# Reading the interface of a minibinder for an HPt domain protein

The target was a histidine phosphotransfer (HPt) domain-containing protein from Algoriphagus yeomjeoni, possibly just one domain of it.

Target sequence: MDTKLTNHKKSQTIVHEILNEPVGKVYFFKIVFNFMKRVTNVLFTFNTLFHPIMYQSISEQSIYQFFGEDEPEMIKEMIEIILETNIKDLTELDKFHKLNDFPTIKKRCHKAKPSMSYIGAQKTRKLLEEMENNPNDFQVLNIDLQTQLSAIEKELNKFLETLN

Starting 71-residue minibinder: DDEAERAIEILMEALRRRRRRGLLRSPSSRRVLRKIHSIIQQFGITPEELDRIPARNPEAGRVYRRAARRL

Predicted complex (target, then binder):
């Protein structure tokens, strides 16, 4: 019985002495910092291994709900078509703006909205609707659009890798 | 309904690409055809509306009609 209590008091005394000396405080913080860095790295590695791929711009749920979970080859082809048509068409809008070809800009934005719904890109769908309705705001809105399209393309390519 | 029509347009292009690879008679191509027909039925796409969908891709429309006759 006394052994358990004695060890507890001795342990508290040792920690107290270390923390009260200037050199001891430096070593204690260095040891604690290195330990926390190791634990953080282990938790990050563990979390990465057990977390599913997280998408910020697209939705797996939307893709599977629309195309079907048992149709990976169909999903792959549909996503490739969306990338090669709607996404590609939207990357070129600035050249049409320089030509004052607002009807082409409007048409491309309008046609891409359903495809954004299929892949769950609701933020981009809303932006396309705003661009379709506000041609005078093109320069500001297109900067945002190109950023969102880059993220969508990266996420769709990551998703395609999971289908094999 | 723009969403239904775009989906059918994409699926018709998928069939055209499968034809180029000699895969139009495959079981997966039959599933694409059934998906198109499911969307037509669910959204009440008329034959007139269906004929307009491949306007920018008439070859995809022809591939679809050929494949649909076999079902």
């Amino acid at each position: 019985m006394d052994t358990k209590l004695t060890n507890h008091k001795k342990s508290q005394t040792i920690v107290h002495e270390i923390l009260n000396e200037p050199v001891g405080k430096v070593y204690f913080f260095k040891i604690v910092f290195n330990f926390m860095k190791r634990v953080t790295n282990v938790l990050f590695t563990f979390n990465t291994l057990f977390h599913p791929i997280m998408y910020q711009s697209i939705s797996e749920q939307s893709i599977y709900q629309f195309f079907g979970e048992d149709e990976p080859e169909m999903i792959k082809e549909m996503i490739e078509i969306i990338l090669e048509t709607n996404i590609k068409d939207l990357t070129e809008l600035d050249k049409f703006h320089k030509l004052n070809d607002f009807p082409t800009i409007k048409k491309r934005c309008h046609k891409a909205k359903p495809s954004m719904s299929y892949i769950g890109a609701q933020k981009t769908r809303k932006l396309l609707e705003e661009m379709e309705n506000n041609p005078n705001d093109f320069q500001v809105l297109n900067i945002d659009l190109q950023t969102q399209l880059s993220a969508i393309e990266k996420e769709l390519n990551k998703f395609l890798e999971t289908l094999n | 309904d723009d969403e239904a029509e775009r989906a059918i347009e994409i699926l018709m292009e998928a069939l055209r690409r499968r034809r180029r690879r000699g895969l139009l008679r495959s079981p997966s191509s039959r599933r694409v055809l059934r998906k198109i027909h499911s969307i037509i039925q669910q959204f009440g796409i008329t034959p007139e509306e269906l004929d307009r969908i491949p306007a920018r891709n008439p070859e995809a429309g022809r591939v679809y009609r050929r494949a649909a006759r076999r079902l």

The target's site was mostly helical, with a hydrophobic patch (Phe66, Phe67, Met74, Met78, Ile81, Ile82, Tyr118), acidic residues (Glu71, Glu77, Glu84) and basic ones (Lys111, Arg125). The binder met it with its first two helices. All structures and binding outcomes here were computed by a prediction model, not measured. Each variant was made from the working design, the best so far, and compared with it.

## 1. A7V

A7V in the binder sharply weakened predicted binding. Ala7, in helix 1, had rested against the target's Phe66 and made a backbone hydrogen bond to Tyr118. The variant could not be placed reliably, perhaps because branched valine crowded this pocket.

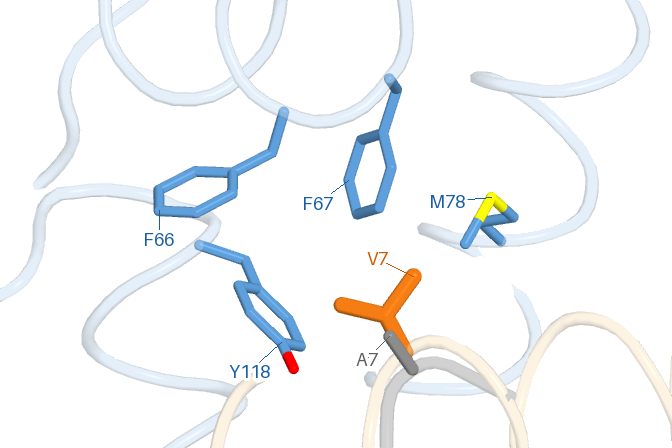
A7V near the target's Phe66, Phe67, Met78 and Tyr118, with the old side chain gray, the new one orange and target residues blue. Here and below, any dashes link polar atoms that lie close in one sampled model; a bond that most other predictions lack is treated as absent in the text.

## 2. I10Y

The I10Y variant looked like a much worse binder in the model. Ile10, also in helix 1, had nestled among the target's Met78, Ile81, Ile82 and Tyr118. No dependable complex emerged, suggesting that a large ring with a polar tip fitted this hydrophobic hollow poorly.

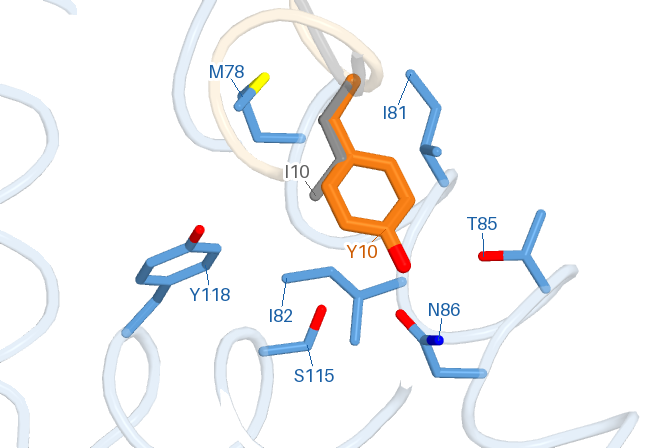
I10Y, laid onto the earlier pose, among the target's Met78, Ile81, Ile82 and Tyr118.

## 3. R17A/R18E

The model suggested that R17A/R18E left affinity far lower. Further along helix 1, Arg17 had lain against the target's Ile81 and paired with Glu84, while Arg18 paired with Glu77. The variant's placement was uncertain. Removing both positive charges and adding an acid near Glu77 plausibly hurt, though neither mutation was isolated.

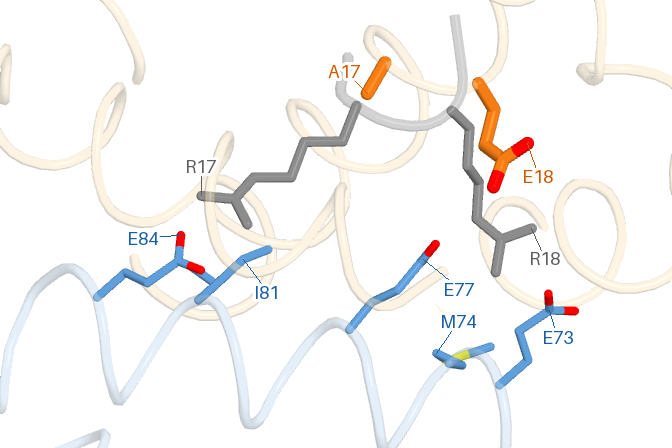
R17A/R18E, laid onto the earlier pose, near the target's Glu77, Ile81 and Glu84.

## 4. T46S/R70I

T46S/R70I was flagged for a predicted affinity gain. Neither binder position, 46 in a loop or 70 in helix 4, touched the target consistently before or after. Contacts therefore did not explain the gain, and neither mutation could be credited alone. Both entered the working design.

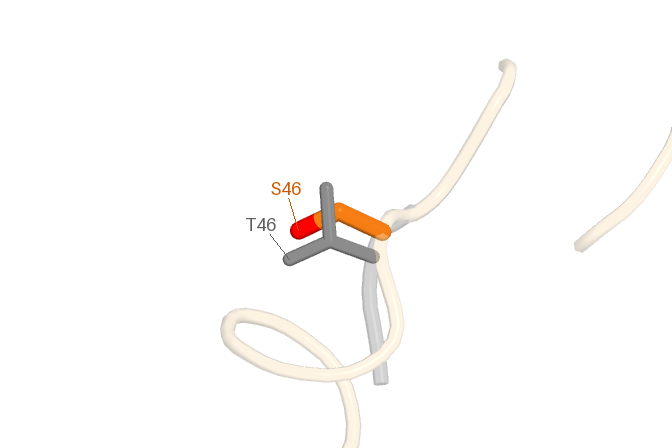
T46S, with no target residue close enough to draw.

## 5. D2E/R18A

D2E/R18A greatly weakened modelled binding. Asp2, at the start of helix 1, had only grazed the target's His110, Pro114 and Tyr118, whereas Arg18 formed a salt bridge with Glu77. No trustworthy arrangement was found. Alanine cannot supply that bridge, but either mutation could have contributed.

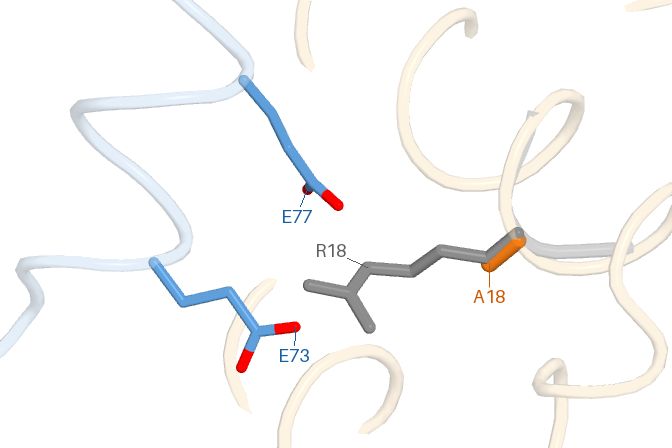
R18A, laid onto the earlier pose, near the target's Glu73 and Glu77.

## 6. D2E

D2E alone looked like a worse binder in the prediction. Glu2 leaned on and hydrogen-bonded to the target's His110, which Asp2 had merely brushed, so the contacts did not explain the decline. The loss was smaller than with D2E/R18A, implying that removing Arg18 had added to the damage.

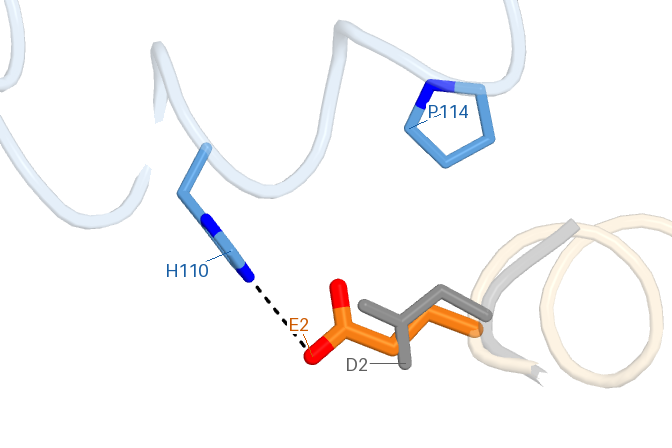
D2E beside the target's His110 and Pro114.

## 7. E9Q/R17Y

The model put affinity much lower after E9Q/R17Y. Glu9, in helix 1, had formed a salt bridge with the target's Lys111, and Arg17 had engaged Ile81 and Glu84. The variant found no convincing position. Both replacements were neutral, so lost charge pairing at either site was a possible cause.

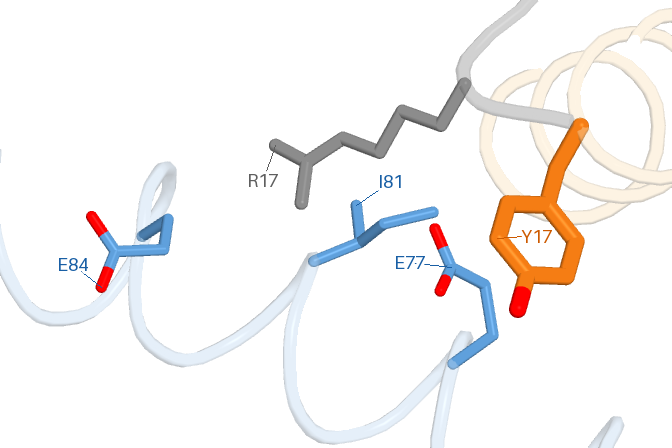
R17Y near the target's Glu77, Ile81 and Glu84.

## 8. P54A

P54A registered as a predicted affinity gain. Neither residue at this helix 3 position made lasting contact with the target, yet the binder shifted. Its Arg6 settled against the target's His110, Glu9 against Lys111 and Ile10 against Phe67. Meanwhile, Glu3 lost its Pro114 contact and backbone hydrogen bond to Tyr118, and Arg6 its bond to Thr85. Alanine favors helices more than proline does, so the benefit may have come through the binder's fold. P54A was carried forward.

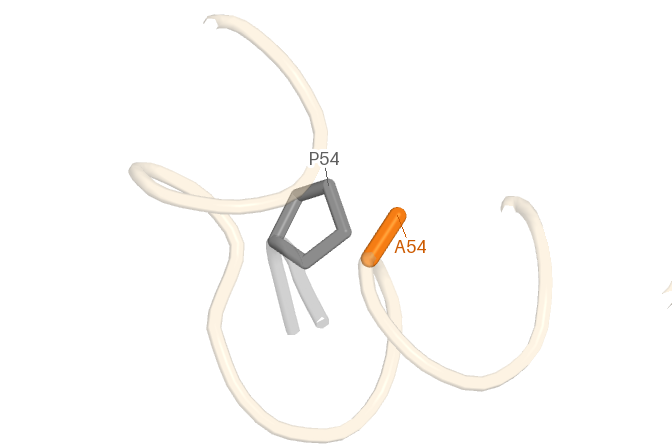
P54A, with the old binder laid onto the new pose and no target residue close enough to draw.

## 9. S28R/K35R

S28R/K35R severely weakened computed binding. In helix 2, Ser28 had no persistent partner, but Lys35 lay against the target's Phe66 and Met74 and hydrogen-bonded to the Phe66 backbone. The complex became uncertain. Arginine's broader tip may have fitted badly at 35, although S28R could also have been responsible.

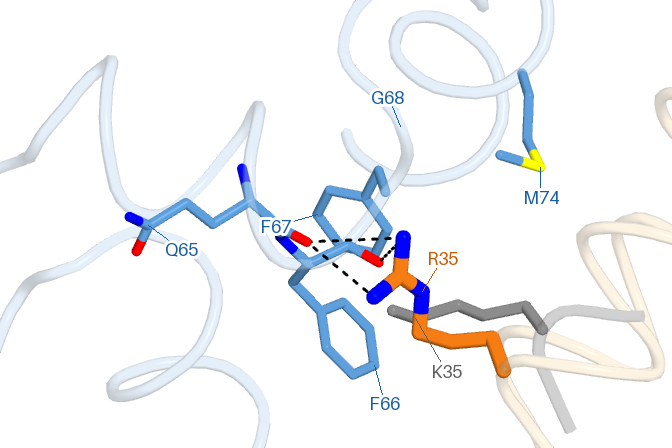
K35R near the target's Phe66, Phe67 and Met74.

## 10. R6G

The R6G variant was predicted to be a worse binder. Arg6, in helix 1, had rested on the target's His110 and Lys111, while Gly6 only skimmed Pro114 and Tyr118. The binder's Glu3 gained bonds to Ser117, Tyr118 and Arg125, but Asp2, Glu9 and Ile10 lost contacts with His110, Lys111 and Phe67, respectively. Glycine probably cost both packing and helix stability.

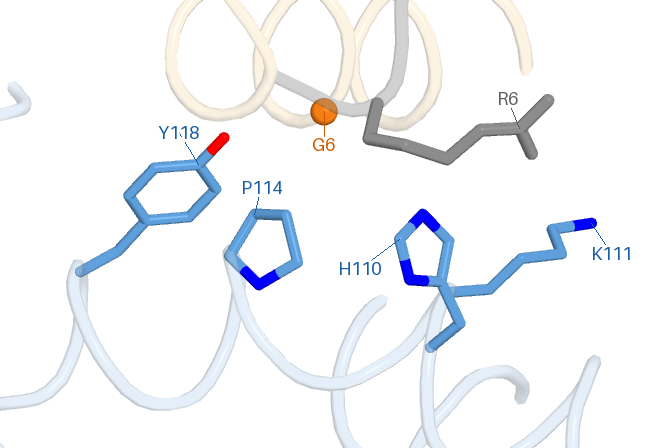
R6G near the target's His110, Lys111, Pro114 and Tyr118.

## 11. D2E

The model suggested that D2E, now alongside P54A, left affinity far lower. Here Asp2 had hydrogen-bonded to the target's His110, which Glu2 scarcely reached. Since glutamate had also fared worse when it made that bond, aspartate's advantage may lie elsewhere, perhaps in stabilizing the start of the helix.

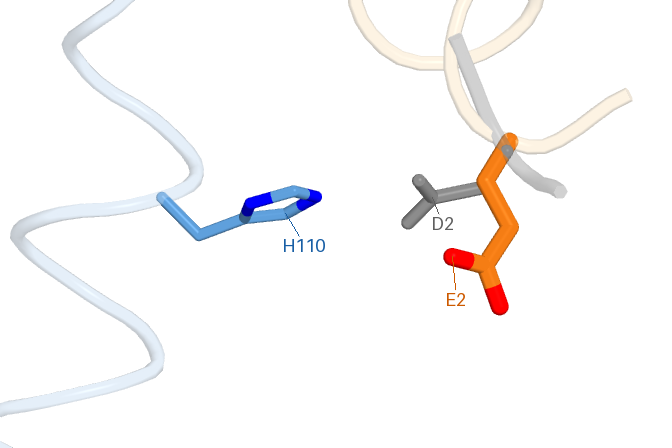
D2E beside the target's His110.

## 12. E9R

E9R was flagged for a large predicted affinity loss. Glu9 had lain against the target's Lys111, and with arginine the binder could not be positioned reliably. Repulsion between two positive side chains was a likely reason.

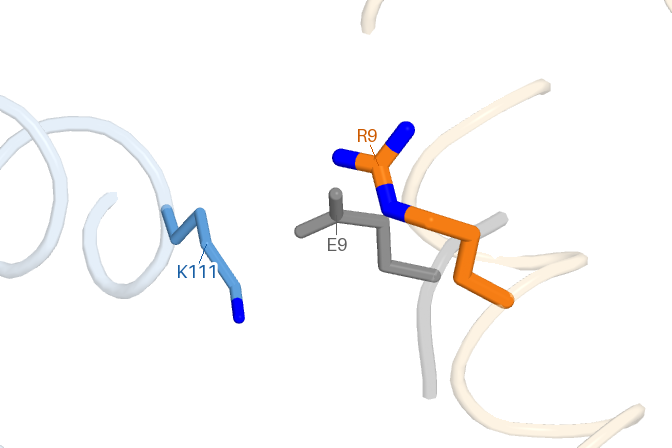
E9R beside the target's Lys111.

## 13. R17D/R31Y

R17D/R31Y markedly weakened predicted binding. Arg17 had contacted the target's Ile81 and Glu84, and Arg31, in helix 2, had formed a salt bridge with the loop residue Glu71. No credible complex resulted. Neither replacement can pair with an acid, and Asp17 might have repelled Glu84, but their effects could not be separated.

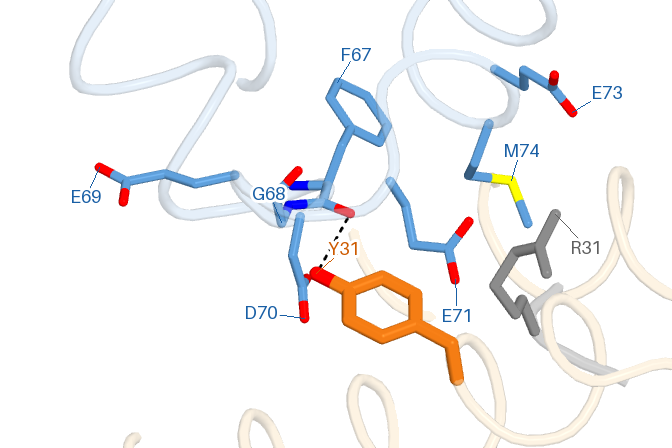
R31Y near the target's Glu71, Glu73 and Met74.

## 14. A14I

The A14I variant looked like a much better binder in the model. Ala14, in helix 1, had touched the target's Met78, whereas Ile14 pressed against Glu77. The binder's Glu3 regained Pro114 and its backbone bond to Tyr118, and paired with Arg125. The contacts that Arg6, Glu9 and Ile10 had gained with P54A were lost. Isoleucine probably filled spare room along the hydrocarbon part of Glu77, reseating the helix. A14I joined the working design.

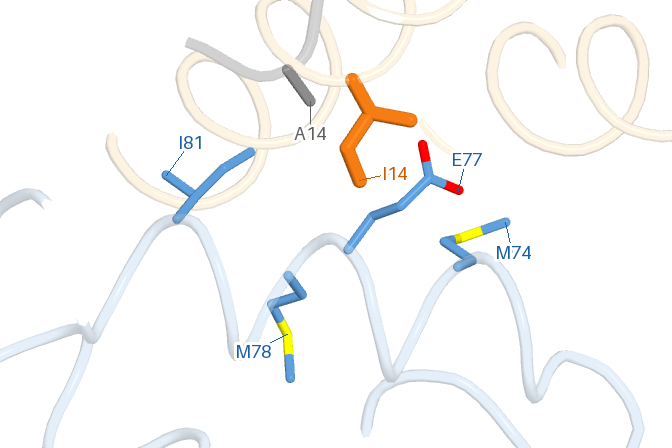
A14I among the target's Met74, Glu77, Met78 and Ile81.

## 15. I10T

The model indicated far lower affinity after I10T. Ile10 had still filled the hollow formed by the target's Met78, Ile81, Ile82 and Tyr118, and the variant had no reliable placement. Threonine is smaller and tyrosine larger, but both carry a hydroxyl, suggesting a need for a closely fitting nonpolar side chain.

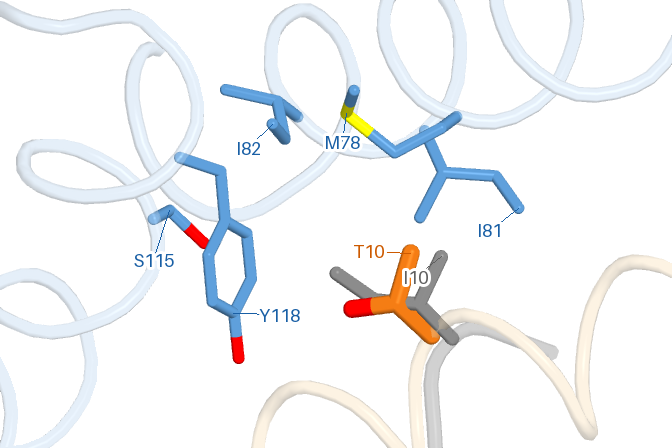
I10T among the target's Met78, Ile81, Ile82 and Tyr118.

## 16. R6G

R6G, now alongside A14I, registered as a large predicted affinity loss. Despite the nearby positive charge of the target's Lys111, Arg6 had hydrogen-bonded to Thr85, Asn86 and Ser115 and lain against Pro114 and Tyr118. Gly6 kept only a glancing contact with Tyr118. Losing this richer network may explain why glycine cost more than before.

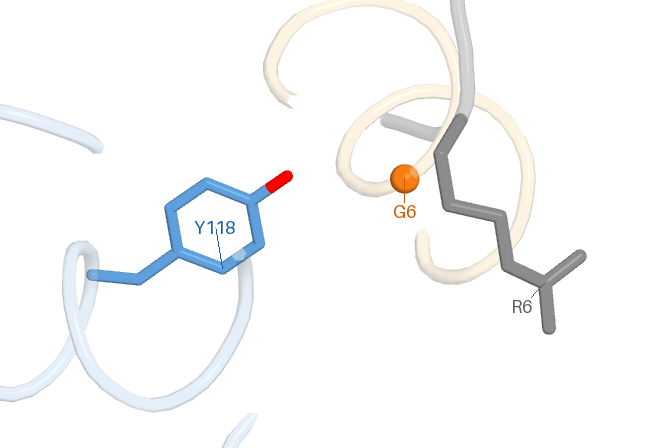
R6G near the target's Tyr118, with the old binder laid onto the new pose.

## 17. D2S/R18F

D2S/R18F substantially weakened modelled binding. Asp2's hydrogen bond to the target's His110 gave way to Ser2 brushing Pro114, and Arg18's salt bridge with Glu77 to Phe18 resting on Glu73. The binder's Arg17 picked up Glu77, while its Val32 lost Met74. The new contacts apparently did not compensate, though the blame could not be divided between the mutations.

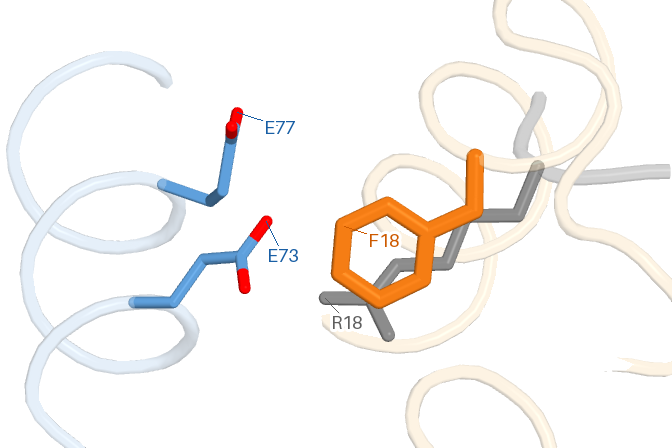
R18F near the target's Glu73 and Glu77, with the old binder laid onto the new pose.

## What this target wants from a binder

The best design carried A14I/T46S/P54A/R70I. It was predicted to bind far better than the starting design, with a confidently modelled interface.

Final sequence: DDEAERAIEILMEILRRRRRRGLLRSPSSRRVLRKIHSIIQQFGISPEELDRIAARNPEAGRVYRRAARIL

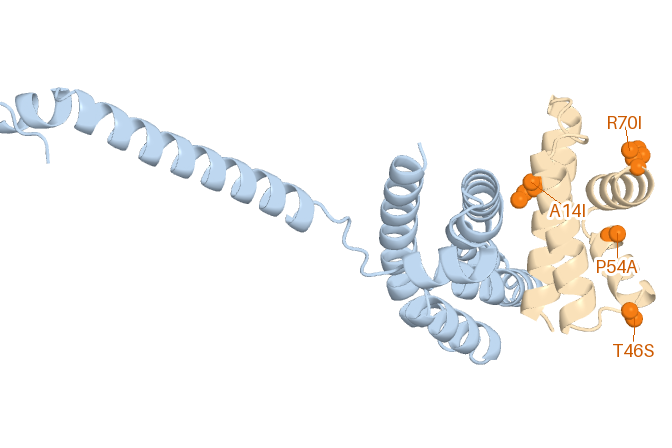
The final complex, with the target pale blue, the binder pale orange and the side chains changed by A14I/T46S/P54A/R70I as orange spheres.

The predictions favored a carefully sized hydrophobic face on the binder's helix 1: small Ala7 against the target's Phe66, Ile10 in the hollow by Met78 and Ile82, and isoleucine over alanine at 14. The binder's Leu11 and Val32 added packing against Met74, although neither was varied.

Around that core, the predictions favored Asp2 near the target's His110, Arg6 reaching Thr85, Asn86 and Ser115, and Glu9 opposite Lys111. They also supported keeping Arg17, Arg18 and Arg31 facing Glu84, Glu77 and Glu71, and Lys35 at the Phe66 backbone, though these four were only changed in double mutants. Alanine at 54 and the T46S/R70I pair helped without steady target contact.

The changes to avoid, according to the predictions, were extra bulk at 7, hydroxyl-bearing replacements at 10, glycine at 6, glutamate at 2, a positive charge at 9, and loss of the arginines facing the target's acidic edge.